Substitutions in a nanobody against a Myxococcia ribonuclease P protein

The target was the protein component of ribonuclease P, the enzyme that trims precursor tRNAs, from Myxococcia.

Target sequence: MSAGFDKSRRILRRDEFLTTQKSGRRLHAPHLVVIVRERGDGDPPRLGLVTSKKTGNAVRRNRIRRVLREVFRLHPELFPLGCEVVIIARESCPALAFTEACAEIRAAFARRRGGDRTPRASAPSNPPGPGGAAT

The starting binder was a nanobody of 120 residues.

Starting sequence: QVQLQESGGGLVQAGGSLRLSCAASGSTSNINQMGWYRQAPGKEREFVAGINSAGNTKYADSVKGRFTISRDNDTVYLQMNSLKPEDTAVYYCAAYVWDFRGGGTWKEYWGQGTQVTVSS

In silico complex, binder last:
């Protein structure tokens, strides 16, 4: 990507991806490592995914990537605004089900440092969106 | 597809308060994130405050402790206290919808802006 200012973009540029892996805060989950880097702005989150050949064959790796992309697609609110996020599937990661991936990611973000997090005001008056399937 | 209407701007003396509102209409059920940006003359637009559908918030360092963002259904508010002349700008409301077509992108919608002028 030659245009570094396109904030509608979901896919991290190579330099953003590498910077996030190098300098981001690592959040550990049973089967995933979630790396978060604050950009210093309030723009929506962006996602990058890593699955190594040690995680499994191509079918398993593609399934893991598909599930993780689906979590982002249906629940982008789990990902903090103003951040670049890289998720690495651990070598031990199984063919993770969608609901398991959501739970691990939600729990990982819930374990943020004290004082950096404002309690959510997710009152019932904010109905859940239909999750990425709206057209 | 989403229309945003800001209100509540105006002229206020330094140290005063204003409350901005942004009402969203149209296809609002899929708005994942809303926020406020501002642009002073001769400067680039900058982030002020944001809130996502889970209620998580973020603030620019320059406004922390003075500004509070909140959301009630499809309306987002910005309470601005202890205003400074440096807060003088056109304030824009933004809304972000995740569009998974074409590989997935954030679709953004902008209001027309409301002027805030803080006199010394």
């Amino acid at each position: 990507m030659s245009a570094g200012f396109d904030k509608s973009r979901r896919i991290l540029r190579r330099d953003e991806f590498l910077t996030t892996q190098k300098s981001g805060r690592r959040l550990h989950a049973p089967h995933l490592v979630v790396i978060v880097r604050e950009r210093g702005d309030g723009d929506p989150p962006r996602l990058g995914l890593v699955t190594s050949k040690k995680t499994g064959n191509a079918v398993r790796r593609n399934r893991i990537r598909r599930v993780l992309r689906e979590v982002f697609r249906l629940h982008p609110e789990l990902f903090p605004l103003g951040c670049e996020v890289v998720i690495i599937a651990r070598e031990s990661c199984p063919a993770l089900a969608f609901t398991e991936a959501c739970a691990e990611i939600r729990a990982a973000f819930a374990r943020r440092r004290g004082g950096d997090r404002t309690p959510r005001a997710s009152a019932p008056s904010n109905p859940p969106g239909p999750g990425g399937a709206a057209t | 597809q989403v229309q945003l209407q800001e209100s509540g701007g105006g002229l206020v003396q330094a140290g005063g308060s204003l409350r901005l509102s942004c009402a969203a209409s149209g296809s609002t059920s899929n708005i994942n994130q809303m926020g406020w940006y501002r642009q002073a003359p001769g400067k680039e637009r900058e982030f002020v405050a944001g809130i996502n559908s889970a209620g998580n918030t973020k603030y620019a360092d320059s406004v922390k402790g003075r500004f509070t963002i909140s959301r009630d259904n499809d309306t987002v508010y910005l309470q601005m206290n202890s205003l400074k002349p440096e807060d003088t700008a056109v304030y824009y409301c933004a809304a972000y919808v995740w569009d998974f077509r074409g590989g997935g992108t954030w679709k953004e919608y902008w209001g027309q802006g409301t002027q805030v002028t803080v006199s010394s």

The site combined a helical stretch of the target (Phe72, Arg73, Pro76, Glu77), the loop from Asp41 to Pro45, and patches around Arg10 and Leu81. The nanobody met it with all three CDR loops and with framework residues Tyr37 and Phe47. Every structure and binding outcome here was computed, and none was measured. Residues are numbered sequentially along each chain, not by an antibody scheme. Each trial changed the binder's best design so far, the incumbent.

Trial 1. Gly104 to Asn changed a CDR3 residue that only grazed the target's Arg10. One would expect this variant to bind about as tightly as the incumbent, which was kept. The pose shifted and Asn104 settled against Arg10, a contact that apparently added little.

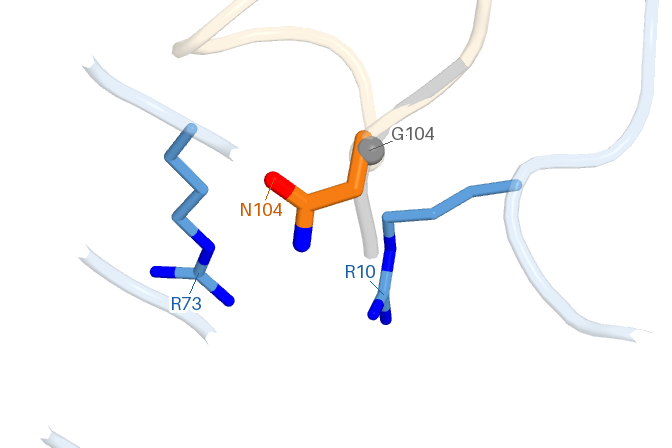
Gly104 to Asn near the target's Arg10 and Arg73, with the old side chain gray, the new one orange and target residues blue, as in all close-ups. Here and below, any dashes link polar atoms that lie close in one sampled model; the text goes by what most predictions agree on, which may be fewer bonds.

Trial 2. Asn30 to Lys, Asn52 to Arg and Asn56 to Pro were combined. Asn30 had no stable contact, Asn52 hydrogen-bonded to the backbone of the target's Glu77, and Asn56 brushed Glu77 and Leu81. With these applied, predicted binding fell sharply. No reliable pose emerged. Losing the Asn52 bond or stiffening CDR2 with proline could have been responsible, but the effects could not be separated.

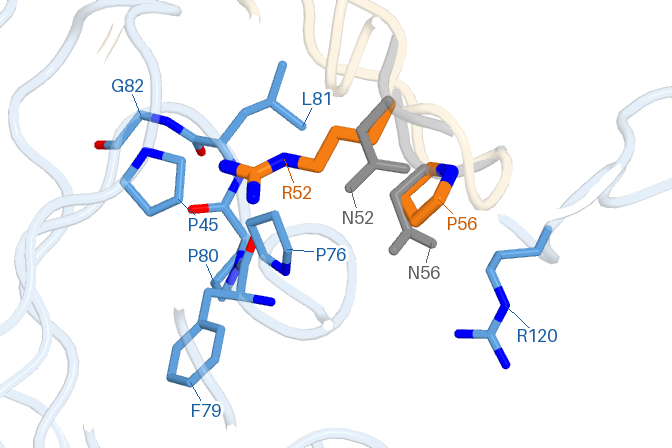
Asn52 to Arg and Asn56 to Pro, laid onto the earlier pose, near the target's Pro76, Phe79 and Leu81.

Trial 3. Ala54 to Arg lengthened a CDR2 side chain that rested against the target's Glu77. Carrying it, the binder was predicted to bind worse than the incumbent. In a shifted pose, Arg54 lay against Glu77 and Leu78 but also approached the target's Arg106. Repulsion between the arginines probably outweighed any attraction to the glutamate.

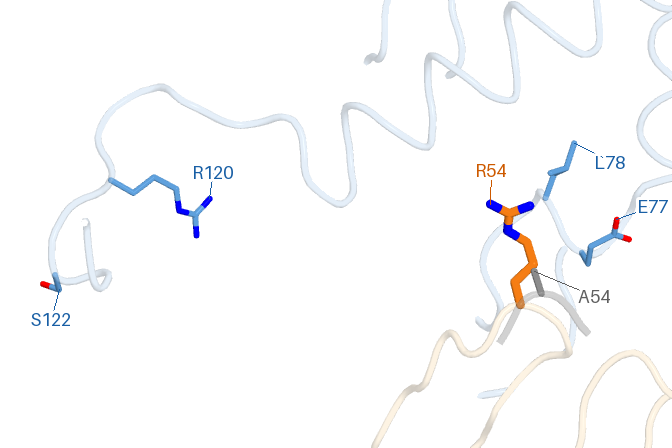
Ala54 to Arg beside the target's Glu77 and Leu78.

Trial 4. Gln33 to Leu replaced a CDR1 residue that hydrogen-bonded to the backbone of the target's Gly42 and packed against Pro44 and Leu81. Modelled binding deteriorated greatly, and the binder could not be placed with confidence. Leucine offers a nonpolar surface but no side-chain hydrogen bond, which suggested that the glutamine's amide mattered here.

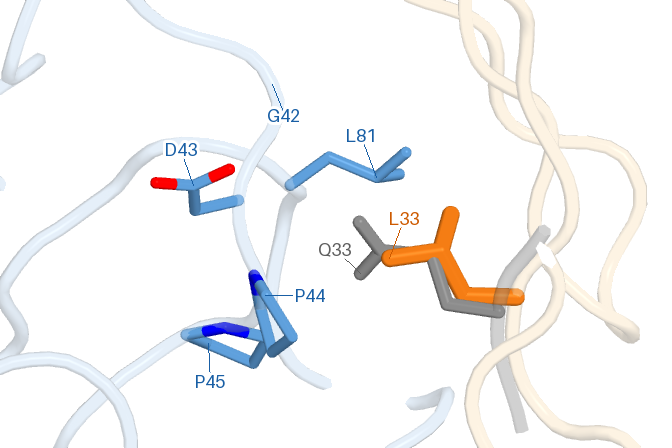
Gln33 to Leu among the target's Gly42, Pro44 and Leu81.

Trial 5. Lys58 to His, Gly103 to Tyr and Gly104 to Asn were made together. Lys58 formed a salt bridge with the target's Glu38 and lay against Leu81 and Gly82. The Gly103 backbone hydrogen-bonded to Arg10, which Gly104 grazed. One would expect far weaker binding from this variant, for which no dependable pose was found. Asn104 alone had been tolerated, so suspicion fell on the other substitutions. Histidine, shorter than lysine and mostly uncharged, would probably have forfeited the salt bridge.

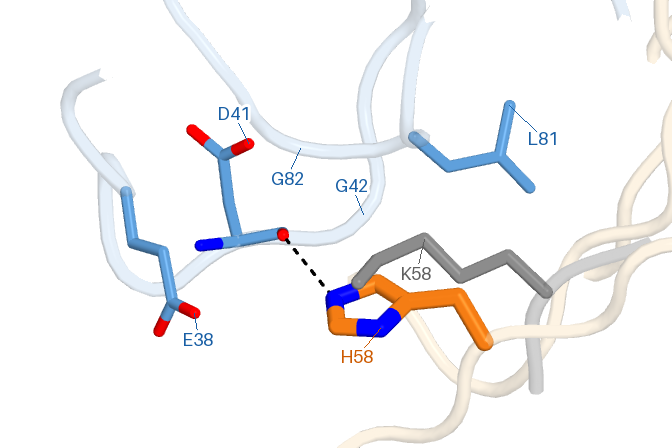
Lys58 to His near the target's Glu38, Leu81 and Gly82.

Trial 6. Asn32 to Pro, Gln33 to Tyr and Trp98 to Leu altered CDR1 and CDR3. Asn32 touched the target's Pro76, Gln33 bonded to Gly42, and Trp98 leaned on Arg10, Phe72 and Arg73. With all three applied, predicted binding went down. The pose moved, leaving Pro32 without a stable contact and Leu98 against Phe72 and Arg73. Tyr33 covered Pro44, Pro45, Pro76 and Leu81 but lacked the Gly42 bond, and the binder's Trp106 stopped packing against Pro45. The missing bond fitted the Leu33 result, though no substitution was isolated.

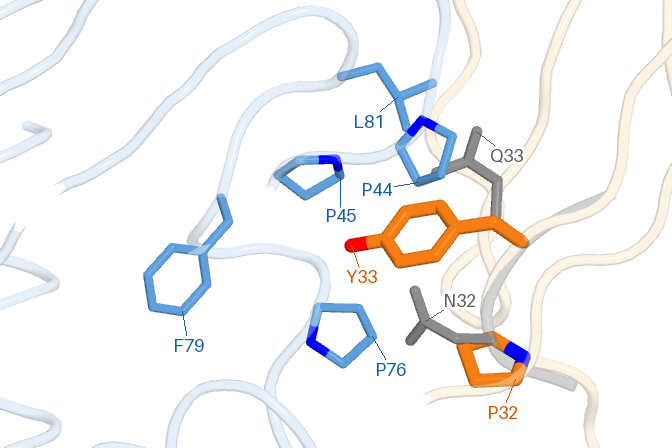
Gln33 to Tyr and Asn32 to Pro near the target's Pro44, Pro45, Pro76 and Leu81, with the old binder laid onto the new pose.

Trial 7. Gln33 to Tyr, Ala54 to Trp and Asn56 to Tyr put aromatic rings where the old residues had respectively bonded to the target's Gly42, rested on Glu77 and brushed Glu77 and Leu81. Carrying them, the binder was predicted to bind far worse, with no trustworthy pose. Gln33 had again been removed, although crowding by the CDR2 rings was also plausible.

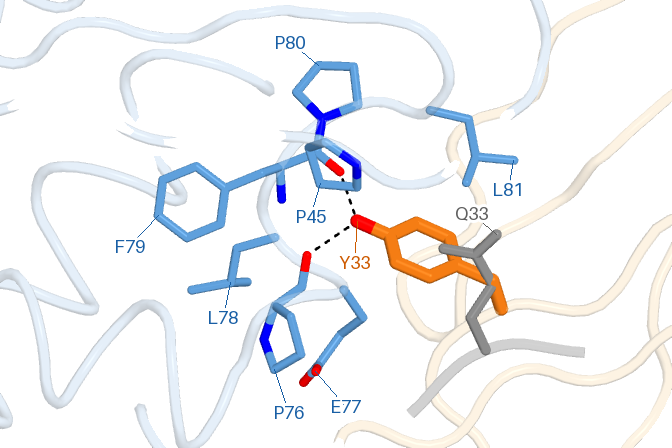
Gln33 to Tyr near the target's Pro45, Pro76 and Leu81.

Trial 8. Asn56 to Arg was tested alone, at a position in light contact with the target's Glu77 and Leu81. Computed binding deteriorated relative to the incumbent. Arg56 came close to the target's Arg113. As at position 54, a positive charge added to CDR2 seemed to be repelled by a target arginine.

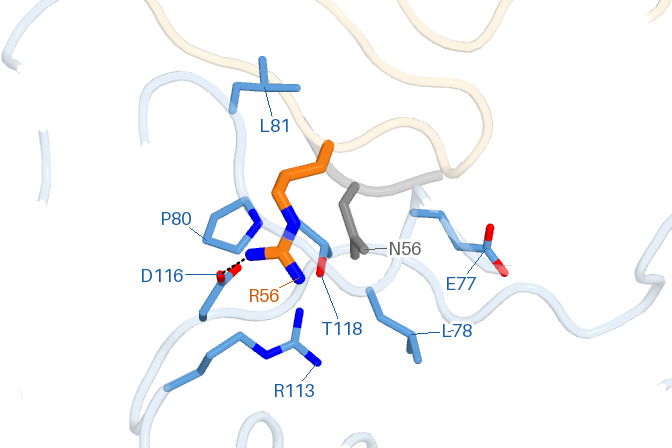
Asn56 to Arg near the target's Glu77, Leu81 and Arg113.

Trial 9. Trp98 to Leu, now by itself, shrank the CDR3 side chain that leaned on the target's Arg10, Phe72 and Arg73. One would expect this variant to bind more tightly, and it became the incumbent. In an adjusted pose, Leu98 packed against Phe72 and Pro76. A compact aliphatic group probably fitted this nonpolar patch better than the broad indole had. The result also pointed to the CDR1 substitutions as the trouble in trial 6.

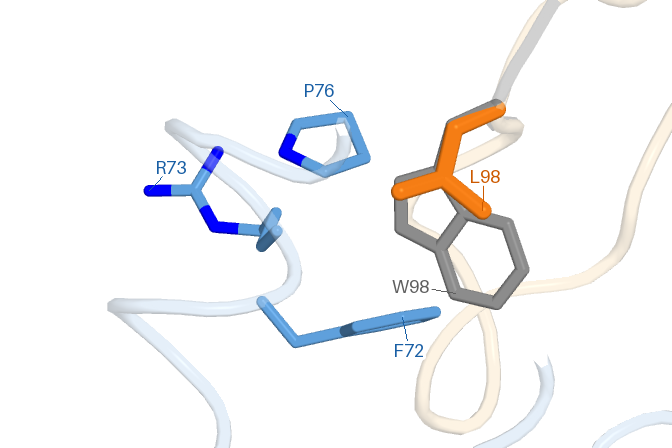
Trp98 to Leu against the target's Phe72, Arg73 and Pro76, with the old binder laid onto the new pose.

Trial 10. Gly103 to Phe added a ring to a residue that, in the Leu98 incumbent, only skimmed the target's Arg10. With it applied, predicted binding stayed about flat, and the glycine was kept. The pose shifted and the Phe103 backbone hydrogen-bonded to Arg10. The ring itself found no steady packing, which may explain the lack of benefit.

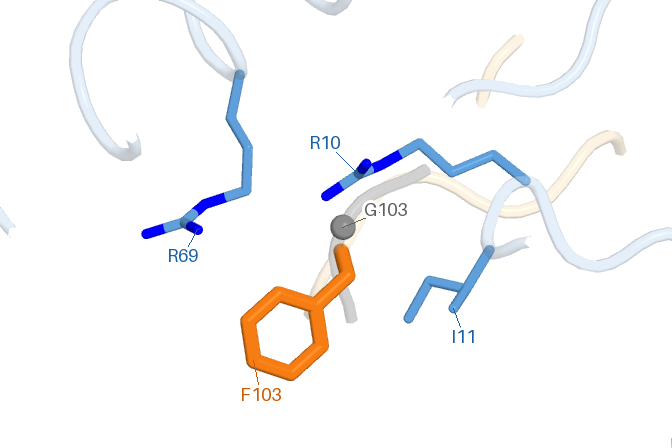
Gly103 to Phe near the target's Arg10, Ile11 and Arg69.

Trial 11. Asn32 to Ala, Gly50 to Trp and Phe100 to Gln touched all three CDRs. Asn32 lay against the target's Pro76, Gly50 grazed Leu81, and Phe100 packed against Arg73. Carrying these, the binder was expected to bind much worse, and its placement was uncertain. Tryptophan may not have fitted the space beside Leu81, and glutamine gave up the aromatic face against Arg73, but neither was tested alone.

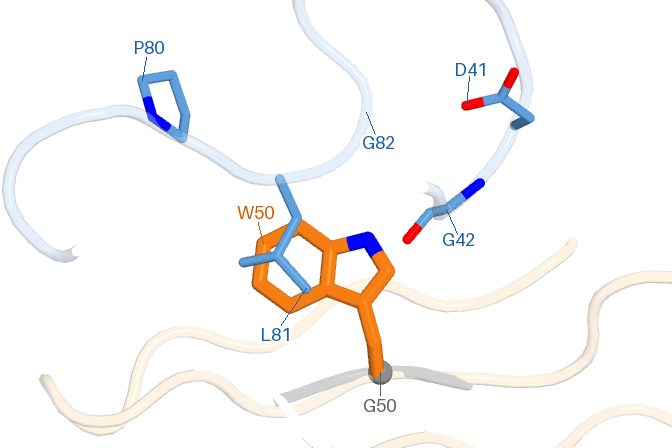
Gly50 to Trp, laid onto the earlier pose, near the target's Asp41, Gly42 and Leu81.

Trial 12. Thr105 to Ser removed a methyl group from a CDR3 residue in slight contact with the target's Arg10. Modelled binding held roughly steady, and the incumbent stood. After a shift in pose, Ser105 lay against Arg9. Either small hydroxyl side chain seemed acceptable here.

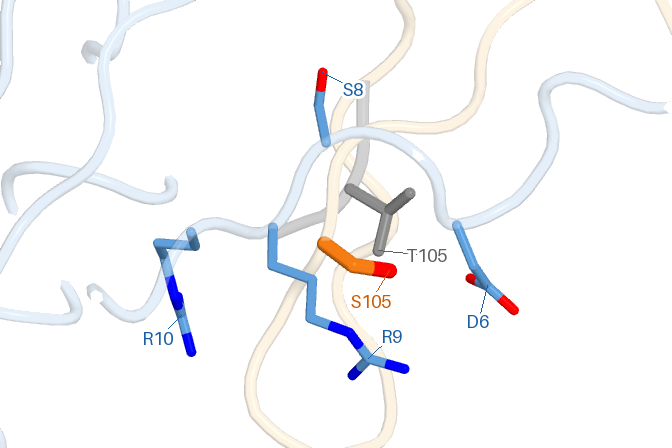
Thr105 to Ser beside the target's Arg9 and Arg10.

Trial 13. Tyr59 to Ile changed a CDR2 residue with no lasting target contact. One would expect about the same binding as the incumbent, so Tyr59 stayed. The pose moved, but Ile59 also remained clear of the target, consistent with a position outside the interface.

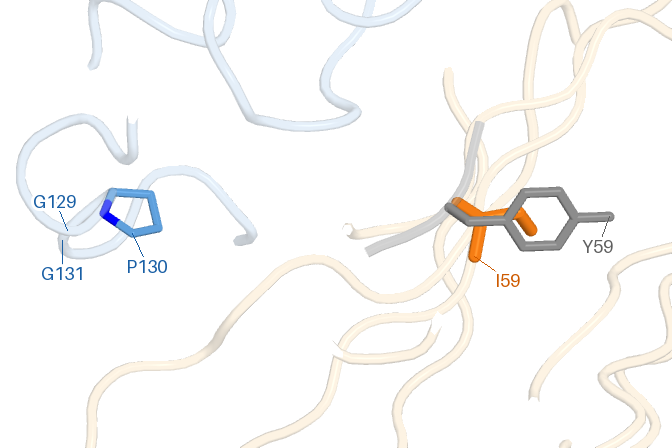
Tyr59 to Ile, with the target's Gly129, Pro130 and Gly131.

Trial 14. Leu98 to Pro replaced the side chain packed against the target's Phe72 and Pro76. With it applied, predicted binding dropped. Pro98 kept Pro76 but no longer reached Phe72. As the pose shifted, the binder's Lys58 gained contact with Gly82, while its Asn52 lost the bond to the Glu77 backbone. Proline was probably too short or too rigid, making leucine the best fit of the residues tried here.

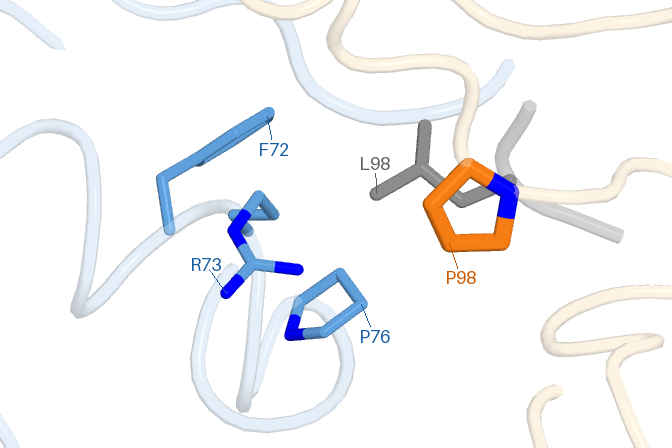
Leu98 to Pro near the target's Phe72, Arg73 and Pro76.

Trial 15. Gly102 to Val, Gly103 to Phe and Gly104 to Asn replaced a run of CDR3 glycines. Gly102 had no stable contact, and the other two grazed the target's Arg10. Carrying all three, the binder was predicted to bind better and became the incumbent. In the new pose, Phe103 nestled against the target's Leu47, Arg69 and Phe72. Asn104 packed against Leu47 and hydrogen-bonded to its backbone, while Val102 only brushed Arg10. Elsewhere, the binder's Lys58 gained contact with Gly82 and its Asn52 left Leu81. Neither Phe103 nor Asn104 had helped alone, although Asn104 had been tested with Trp98 still present. Together the substitutions may have shaped a flexible loop so that the ring and amide could reach Leu47.

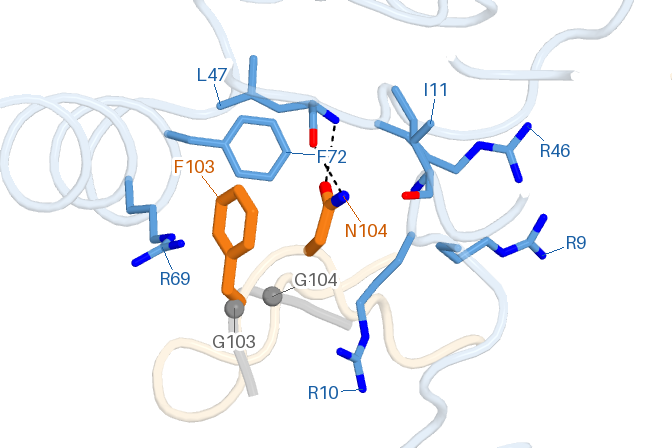
Gly103 to Phe and Gly104 to Asn near the target's Leu47, Arg69 and Phe72.

Trial 16. Asn104 to Glu, Thr105 to Tyr and Glu108 to Phe were combined in CDR3. Asn104 bonded to the target's Leu47, Thr105 skimmed Arg10, and Glu108 formed a salt bridge with Arg9. Computed binding deteriorated severely. The pose shifted, with Glu104 touching Ile11 and bonding backbone to backbone with Arg10. Tyr105 lay along Lys7 to Arg9, and Phe108 along Asp6 to Ser8, with a backbone bond to Asp6. The binder's Asn52 gained packing against Glu77 and Leu81, and its Tyr96 a hydrogen bond to Asp43. However, the salt bridge and the Leu47 bond were gone, Phe103 left Leu47, Leu98 left Phe72, and Lys58 left Gly82. The new contacts, mostly near the target's N-terminus, apparently could not replace those anchors.

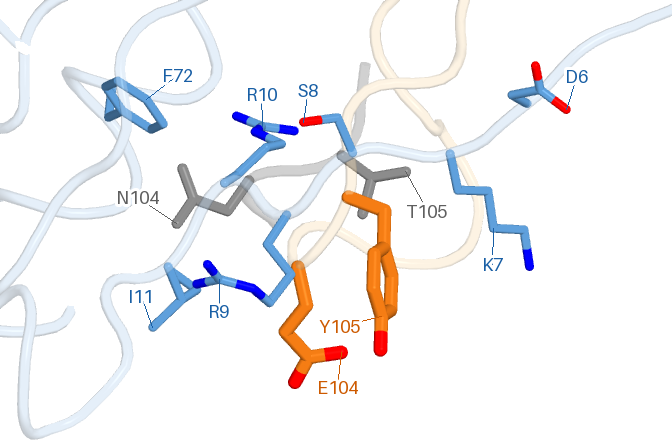
Asn104 to Glu and Thr105 to Tyr along the target's Asp6 to Ile11.

Trial 17. Thr57 to Gly removed a CDR2 side chain that scarcely met the target's Leu81. One would expect binding much like that of the incumbent, which was retained. Gly57 made no stable contact, so the threonine's light touch had probably contributed little.

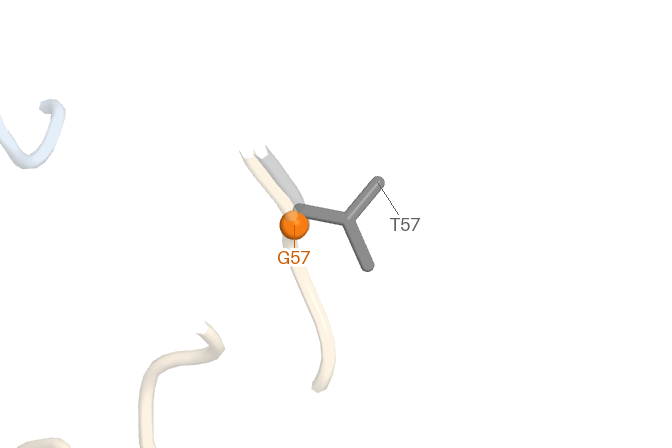
Thr57 to Gly, with no target residue close enough to be drawn.

Trial 18. Tyr96 to Asn, Phe103 to Thr and Glu108 to Ala shortened three CDR3 side chains. Tyr96 packed against the target's Pro44, Phe103 against Leu47, Arg69 and Phe72, and Glu108 paired with Arg9. With these applied, predicted binding fell steeply, and no credible pose remained. Removing aromatic packing and a salt bridge at once was the likely cause, with the share of each unknown.

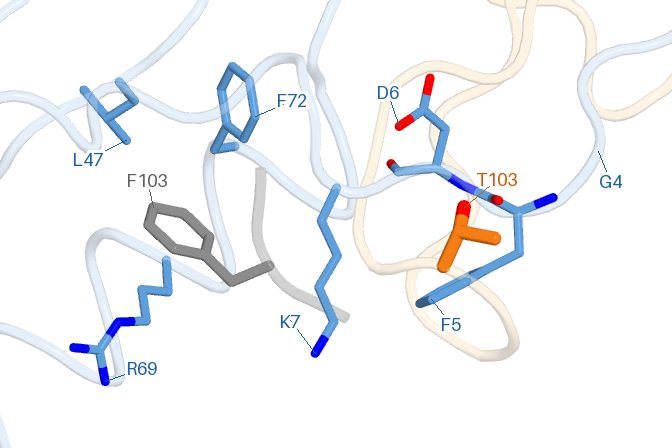
Phe103 to Thr, laid onto the earlier pose, near the target's Leu47, Arg69 and Phe72.

The best design was that of trial 15, carrying Trp98 to Leu, Gly102 to Val, Gly103 to Phe and Gly104 to Asn. It was predicted to bind far better than the start, and its interface was modelled with confidence.

Final sequence: QVQLQESGGGLVQAGGSLRLSCAASGSTSNINQMGWYRQAPGKEREFVAGINSAGNTKYADSVKGRFTISRDNDTVYLQMNSLKPEDTAVYYCAAYVLDFRVFNTWKEYWGQGTQVTVSS

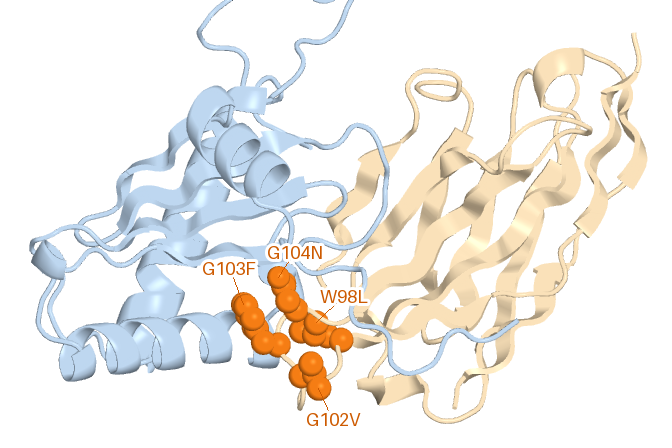
The whole final complex, with the target pale blue, the binder pale orange and the side chains that differ from the start as orange spheres.

For this target, the predictions favored a CDR3 that packed around the target's Phe72. That meant a medium aliphatic side chain at binder position 98, against Phe72, Arg73 and Pro76, and an aromatic ring at 103, against Leu47, Arg69 and Phe72. The ring helped only as part of a set with Val102 and Asn104, whose amide suited a bond to the Leu47 backbone. The binder's aromatic Tyr96, Phe100 and Trp106 covered the target's prolines and Arg73, though their individual contributions were untested.

The predictions also favored keeping the polar anchors, most clearly the binder's Gln33 at the target's Gly42 backbone. Less direct evidence supported Asn52 at the Glu77 backbone, a positive charge at 58 for Glu38 and a negative charge at 108 for Arg9. Binder positions 57, 59 and 105 tolerated the single substitutions tried. The changes to avoid were arginine at 54 or 56, near the target's own arginines, proline at 98, and trading the amide at 33 for nonpolar bulk.